# Redesigning an antibody interface against ThiS

The target is the bacterial sulfur carrier protein ThiS: MISITVNEKPIRIEKNTNVLQLLEKLQTPQNGIAVALNNTIITKDFWKYEILDENDSLLIIQATQGG

The starting antibody Fv, numbered sequentially along each chain: VH: EVQLVQSGAEVKKPGSSVKVSCKASGGSFSRYAISWVRQAPGQGLEWMGVILPINDLTNYAQKFQGRVTITADESTSTAYMELSSLRSEDTAVYYCARTQRVSFFTYFGYWGQGTLVTVSS VL: NFMLTQPHSVSESPGKTVTISCTRSSGSIGDANVQWYQQRPGSAPTTVIYENSKRFSGVPDRFSGSIDSSSNSASLTISGLKTEDEADYYCQSVSAFSASWVFGGGTKLTVL

Predicted starting complex, target first:
Amino acid sequence: MISITVNEKPIRIEKNTNVLQLLEKLQTPQNGIAVALNNTIITKDFWKYEILDENDSLLIIQATQGG
Amino acid sequence: EVQLVQSGAEVKKPGSSVKVSCKASGGSFSRYAISWVRQAPGQGLEWMGVILPINDLTNYAQKFQGRVTITADESTSTAYMELSSLRSEDTAVYYCARTQRVSFFTYFGYWGQGTLVTVSS
Amino acid sequence: NFMLTQPHSVSESPGKTVTISCTRSSGSIGDANVQWYQQRPGSAPTTVIYENSKRFSGVPDRFSGSIDSSSNSASLTISGLKTEDEADYYCQSVSAFSASWVFGGGTKLTVL
Repeated sequence: MISITVNEKPIRIEKNTNVLQLLEKLQTPQNGIAVALNNTIITKDFWKYEILDENDSLLIIQATQGG
Repeated sequence: EVQLVQSGAEVKKPGSSVKVSCKASGGSFSRYAISWVRQAPGQGLEWMGVILPINDLTNYAQKFQGRVTITADESTSTAYMELSSLRSEDTAVYYCARTQRVSFFTYFGYWGQGTLVTVSS
Repeated sequence: NFMLTQPHSVSESPGKTVTISCTRSSGSIGDANVQWYQQRPGSAPTTVIYENSKRFSGVPDRFSGSIDSSSNSASLTISGLKTEDEADYYCQSVSAFSASWVFGGGTKLTVL
């Protein structure tokens, strides 16, 4: 288990969890959001390659208008 | 103590290829991105491309697309950069650099010592 | 893609303060972290500042980094200049859209 923050709230997750897996676990809609890991915006194509590490800071931001 | 040790200097003729190695020691290899960065004499740092060894994910700078190939061998903890169709302007010091963290889009914490490649007739 | 523009050279006397700028050509400087690397003559680069303002291990606290959204730039500030600070300095950021690492052109710091 490691500790990270999501939108400034601490959570504990399994080691080797990537950003895509985290979004799925949190049941976050994957469309219409932006994701920043440690102040760097990560595009959707790269969420599965970003492995989370101890004390990482993830921000999930509504990026587009729903309609 | 992560250390990156690169292969020795090379002298090449125009039109040939060069393959530079970068052996990592003192830590995990496969989960950390390794970039290649070159520096022509008197010039700045120029990013060439990156590999994530665990899944062979690569990306290359547009300038080098089609001439550069970056590979990794997990069993030896070694990354390779091959540049083909060499020209005199490819004369440079070639560095490998590894990220500090397993995050892909993060800063370089470790640099190899550099490998001088000289391209001349 | 974007470019990072640095002054070609800066100089200042020992004990004084110097600031090296790094201006981003398109998109926001705040879209990704900015790093700073030091390269002494004949040596590989070493990390000085990461994640905009954090000092790498072993870097003296007279080195500081910042970003400024109004000028779309990052800055490396070195106070109490010492002759050993004479080096080339590069800013660096990433483009997640093109999965590329972007370096500034580099700044040669001369300590007179």

All structures and outcomes here come from computational predictions of the interface, and none is measured.

## 1. Heavy-chain L57F, light-chain D31L/N33S

In the starting design, our first template, heavy-chain L57 rests against target Y49. Light-chain D31 touches target I41 and pairs with its backbone, while N33 hydrogen-bonds to the backbone of target N38.

The mutant is predicted to bind better and becomes the template. F57 meets target F46, and L31 keeps the backbone pairing. S33 forms a backbone hydrogen bond with target N39 and also bonds to target T40. The small serine may let the backbones approach more closely, though any of the changes could contribute.

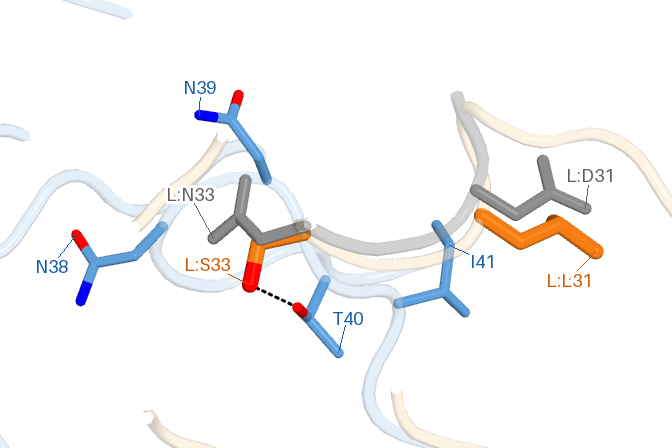
Light-chain N33S/D31L beside target N38, N39, T40 and I41, with old side chains gray, new ones orange and target residues blue. These views use one predicted model apiece and draw its polar contacts as dashes; a bond that most other predictions lack is treated as absent in the text.

## 2. Heavy-chain F57W/R101Y, light-chain A32S

Heavy-chain F57 contacts target F46, R101 forms a salt bridge with target D56, and light-chain A32 sits against target T40.

The result is a large predicted loss, with no reliable binding arrangement. Tyrosine cannot supply arginine's positive charge, a plausible cause that remains entangled with the other changes.

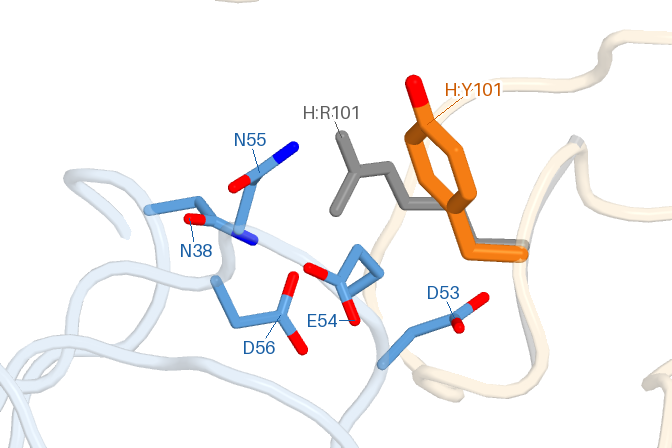
Heavy-chain R101Y with target N38 and D53 through D56.

## 3. Heavy-chain F104Y/F105M, light-chain S33Y

Both heavy-chain phenylalanines touch target F46 and hydrogen-bond through their backbones to target E50; F105 also reaches target I42. Light-chain S33 bonds to target N39 and T40.

This mutant ranks far lower. The bonds to target E50 survive, but Y104 shifts toward target Y49 and M105 loses the hydrophobic contacts. Y33 touches target N38 and N39 without serine's hydrogen bonds, and light-chain L31 loses its backbone pairing. New polar contacts from heavy-chain R31 apparently cannot compensate.

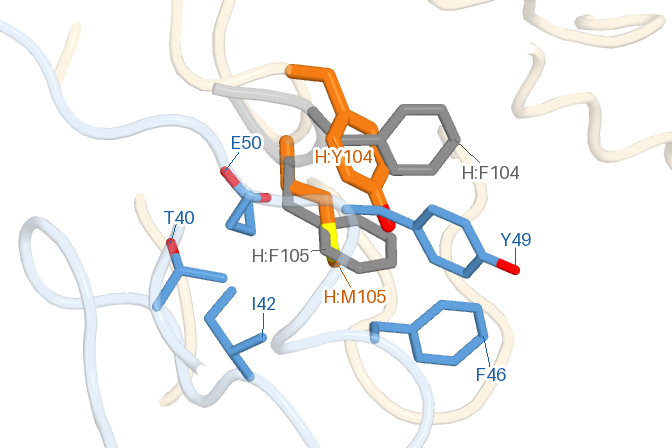
Heavy-chain F104Y/F105M near target I42, F46, Y49 and E50.

## 4. Heavy-chain F104L, light-chain A96I

Heavy-chain F104 lies against target F46, whereas light-chain A96 only grazes target I41 and T43.

The pair is computed to be favorable and is carried forward. L104 gives up the contact with target F46 but keeps its backbone bond to target E50. I96 now fits against target I41 and T43, suggesting that its branched side chain fills space alanine leaves empty.

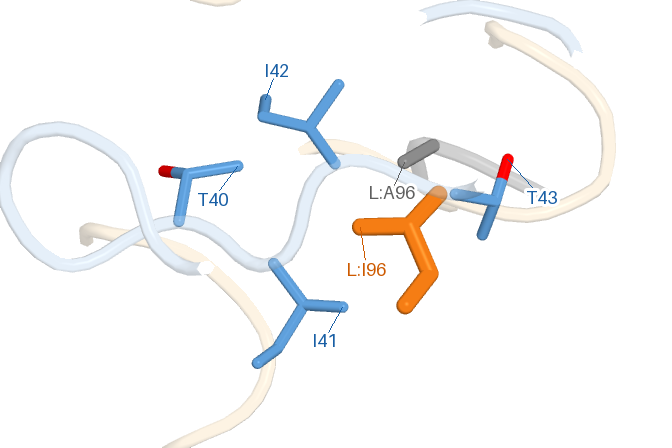
Light-chain A96I alongside target T40 through T43.

## 5. Heavy-chain R31W/L104W

Heavy-chain R31 hydrogen-bonds to target N16 but sits near the like charge of target K15. The backbone of heavy-chain L104 bonds to target E50.

These changes are expected to reduce affinity sharply. Both rings find contacts, W31 with target N16 and I51, and W104 with target F46, E50 and the Y49 backbone. Yet the original hydrogen bonds disappear, and heavy-chain N55 leaves target Y49. The added bulk may disturb the fit of the loops.

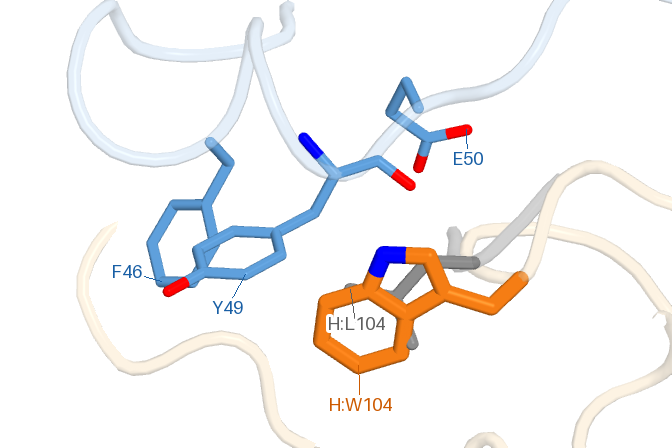
Heavy-chain L104W with target F46, Y49 and E50.

## 6. Heavy-chain S103T, light-chain L31I/A32V

Heavy-chain S103 hydrogen-bonds to target E50. Light-chain L31 pairs with the backbone of target I41, and A32 touches target T40.

The mutant is predicted to bind far worse and cannot be placed with confidence. Each new residue branches at its beta carbon, right beside the backbone, which may crowd closely fitting loops.

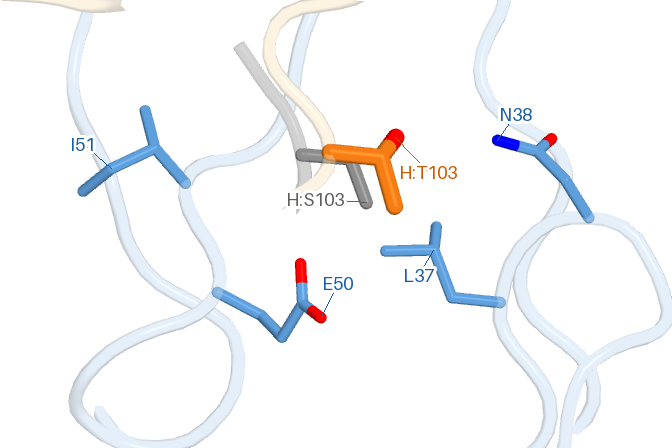
Heavy-chain S103T near target L37, N38, E50 and I51.

## 7. Heavy-chain S103R, light-chain L31D/I96A

Arginine replaces the heavy-chain serine that bonds to target E50. Light-chain L31, paired with target I41, and I96, against target I41 and T43, revert to their starting identities.

The combination ranks lower. R103 reaches target L37 and forms a salt bridge with target D56, and D31 retains the backbone pairing. A96 makes a backbone bond to target T43 but lacks isoleucine's nonpolar contacts. That sacrifice could explain the result, so arginine's own effect stays uncertain.

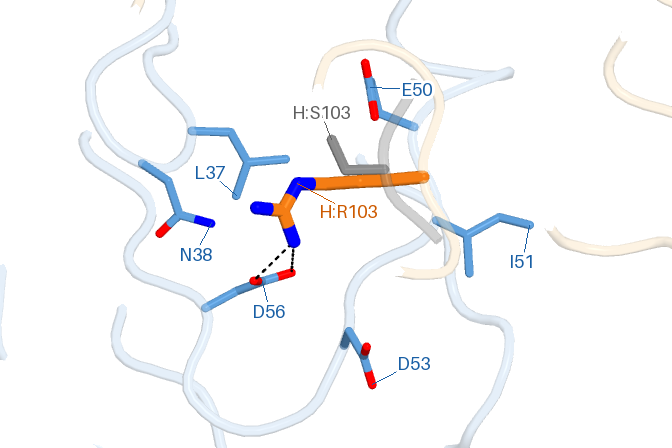
Heavy-chain S103R among target L37, E50, I51, D53 and D56.

## 8. Heavy-chain N55Y/V102P, light-chain A99M

Heavy-chain N55 touches target Y49, V102 lies against target I51 and D53, and light-chain A99 meets target F46.

Predicted binding is essentially unchanged, and the template stays. All three positions keep their partners, while Y55 also reaches target I51 and P102 adds a backbone bond to it. The contacts do not explain why these additions bring no benefit.

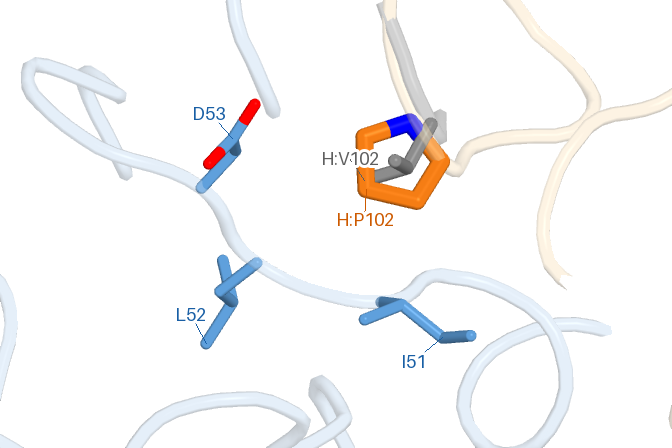
Heavy-chain V102P beside target I51, L52 and D53.

## 9. Heavy-chain L104D, light-chain S33H/V94L

Heavy-chain L104 bonds through its backbone to target E50. Light-chain S33 bonds to target N39 and T40, and V94 just brushes the latter.

The set is computed to be strongly unfavorable, leaving no dependable model of the complex. Aspartate might be repelled by target E50, and histidine might be too large for serine's place.

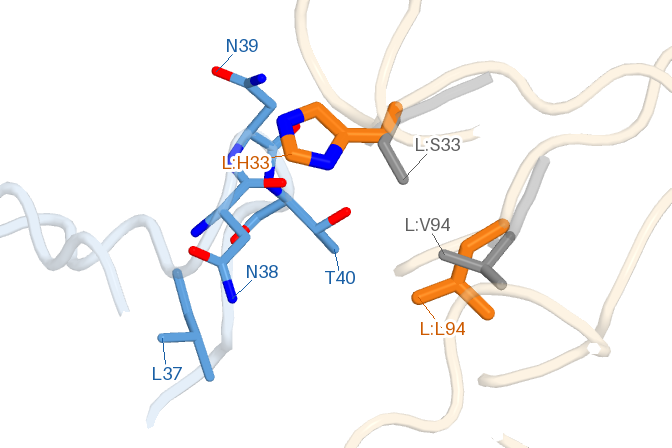
Light-chain S33H/V94L, laid onto the template's pose, with target L37 through T40.

## 10. Heavy-chain R101K/F105P, light-chain S33P

Heavy-chain R101 engages target D56 and the E54 backbone, while F105 contacts target I42, F46 and E50. Light-chain S33 hydrogen-bonds to target N39 and T40.

A large predicted loss follows, and the antibody's position becomes uncertain. Proline has no backbone NH and restricts loop shape, so it probably suits neither position 105 nor 33, where the template makes backbone hydrogen bonds. Lysine's effect cannot be separated out.

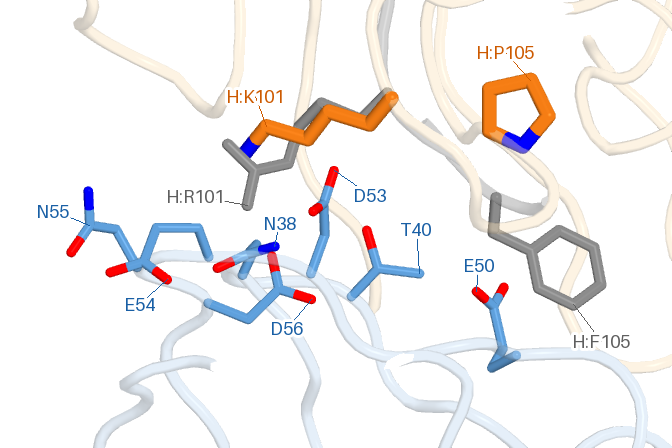
Heavy-chain R101K/F105P, superimposed on the template's pose, near target E50, D53, E54 and D56.

## 11. Heavy-chain N55Y/V102P/S103N

The heavy-chain changes of mutant 8 return, replacing N55 at target Y49 and V102 at target I51 and D53. This time S103, which bonds to target E50, changes too.

The mutant is expected to enhance affinity and becomes the template. N103 touches target L37 and hydrogen-bonds to target D56 and the I51 backbone. Y55 bonds to target N18, and heavy-chain R101 adds a salt bridge with target D53. Comparison with mutant 8 points to asparagine's longer polar reach, although it may need the accompanying changes, and that mutant also carries light-chain A99M.

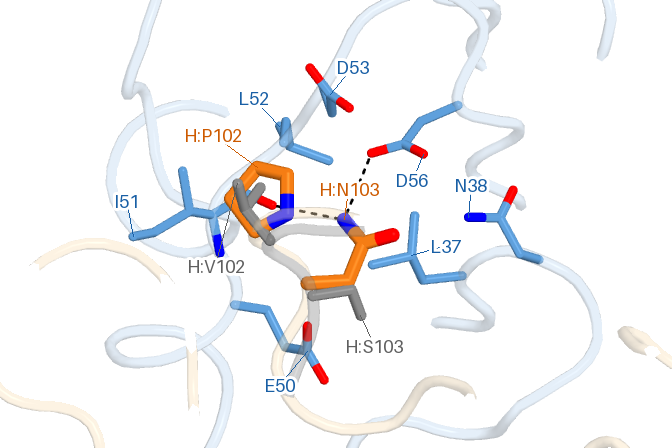
Heavy-chain V102P/S103N with target L37, E50, I51, D53 and D56.

## 12. Heavy-chain F57Y, light-chain S33R/N52T

Heavy-chain F57 now contacts target F46 and Y49. Light-chain S33 bonds to target N39 and T40, while N52 only skims target N39.

This mutant is predicted to bind worse. Y57 keeps both aromatic partners, and T52 has no consistent contact. R33 touches target N39 without serine's hydrogen bonds, and other light-chain contacts with target N38, T40 and T43 vanish. The long arginine may be pushing the light chain away.

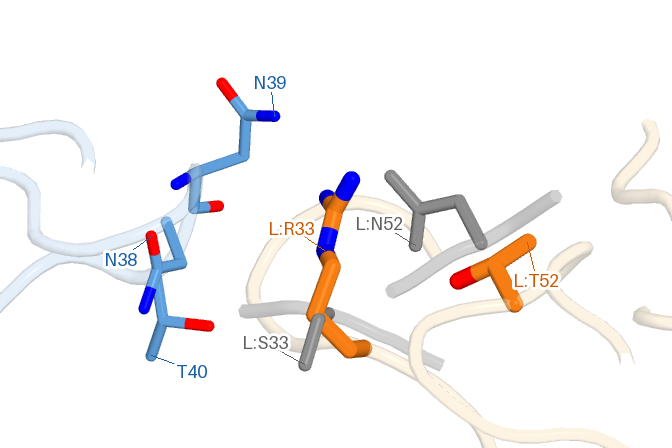
Light-chain S33R/N52T beside target N38, N39 and T40.

## 13. Heavy-chain F57Y/L104P, light-chain L31F

Heavy-chain F57 lies against target F46 and Y49, and L104 touches target Y49 while bonding to target E50. Light-chain L31 pairs with the backbone of target I41.

The mutant ranks far lower, with no trustworthy pose. Since Y57 keeps its contacts in mutant 12, a likelier cause is proline disrupting the backbone bond at 104, though the bulkier F31 may also matter.

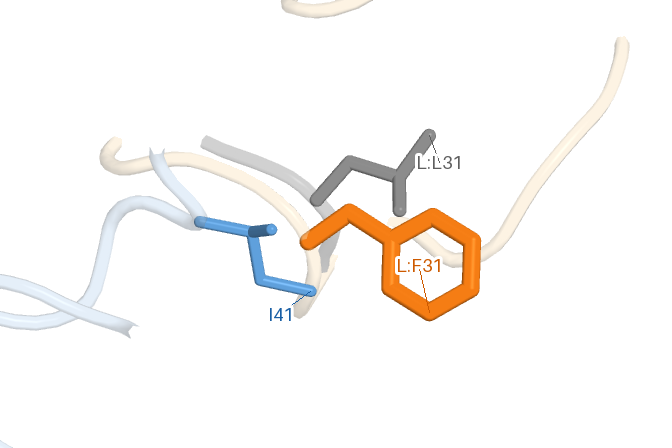
Light-chain L31F next to target I41.

## 14. Heavy-chain L104S, light-chain G30A/I96L

Heavy-chain L104 contacts target Y49 and E50. Light-chain G30 scarcely reaches target N39, and I96 nestles against target I41 and T43.

Together the changes are expected to reduce affinity greatly, and the modelled complex is too uncertain to show contacts. Serine offers less nonpolar surface, alanine restricts a flexible glycine position, and leucine branches differently from isoleucine. Any of these could be responsible.

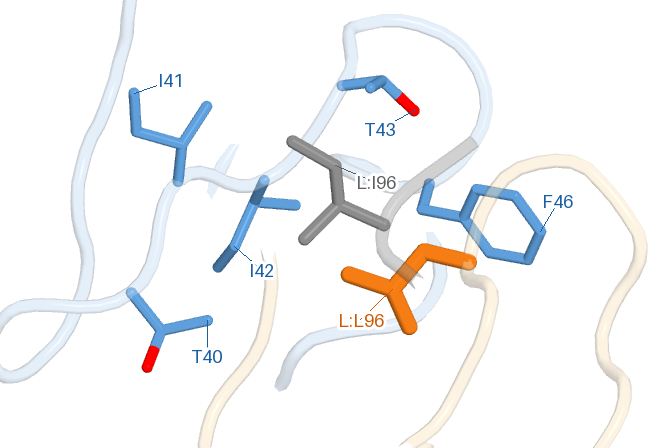
Light-chain I96L near target T40 through T43 and F46.

## 15. Heavy-chain I54F, light-chain F97W

Heavy-chain I54 makes glancing contact with target I51, and light-chain F97 rests on target T43.

The pair is computed to be about neutral and is not adopted. W97 keeps the same partner, while F54 finds no lasting one. Heavy-chain R101 and N103 gain contacts as heavy-chain R31 loses its own, shifts that may cancel out.

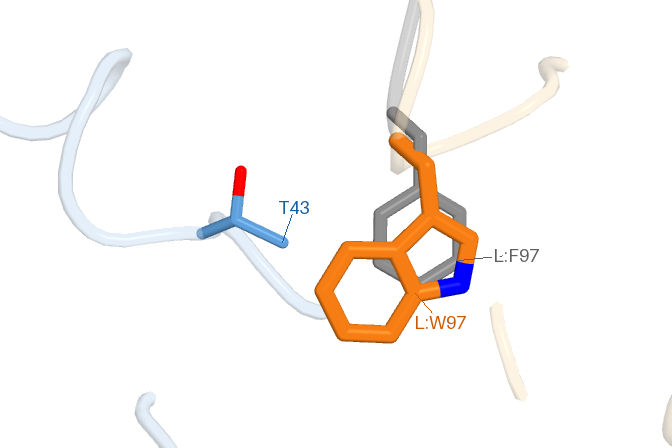
Light-chain F97W beside target T43.

## What ThiS wants from a binder

The best design is mutant 11, which is predicted to bind far better than the start. It carries heavy-chain N55Y/L57F/V102P/S103N/F104L and light-chain D31L/N33S/A96I, accumulated from mutants 1, 4 and 11.

Its sequence: VH: EVQLVQSGAEVKKPGSSVKVSCKASGGSFSRYAISWVRQAPGQGLEWMGVILPIYDFTNYAQKFQGRVTITADESTSTAYMELSSLRSEDTAVYYCARTQRPNLFTYFGYWGQGTLVTVSS VL: NFMLTQPHSVSESPGKTVTISCTRSSGSIGLASVQWYQQRPGSAPTTVIYENSKRFSGVPDRFSGSIDSSSNSASLTISGLKTEDEADYYCQSVSIFSASWVFGGGTKLTVL

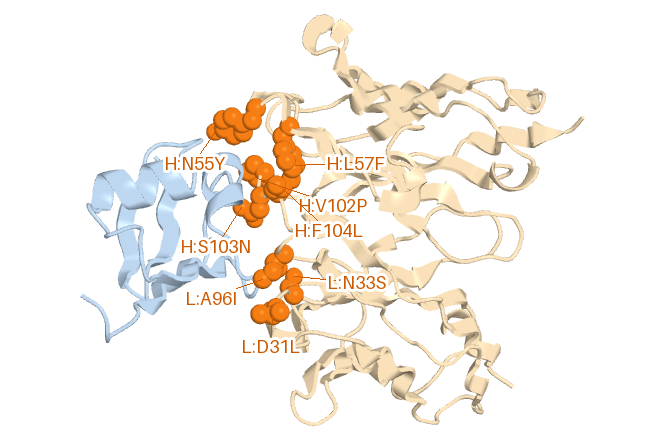
The final complex, with the target pale blue, the antibody pale orange and side chains that differ from the start as orange spheres.

Because the changes come in groups, preferences at single positions are inferences. In the third heavy-chain binding loop, the predictions favor positively charged R101 facing target D53 and D56, compact P102 against target I51, and polar N103 bonding to target D56 and the I51 backbone. They also favor leucine at 104 and phenylalanine at 105, both with backbones bonded to target E50, and the F105 ring covering target I42 and F46. Nearby, aromatic heavy-chain Y55 and F57 cover the target's F46, Y49 and I51 patch.

On the light chain, the predictions favor a close fit along target N39 through T43: backbone pairing from L31, small residues at 32 and 33, with serine supplying hydrogen bonds at 33, and hydrophobic isoleucine at 96.

They disfavor combinations that put bulky residues at light-chain 33, replace heavy-chain R101 or F105, or add branching beside closely fitted backbones. They also argue against proline at heavy-chain 104 or 105 or light-chain 33, where the backbone itself bonds to the target.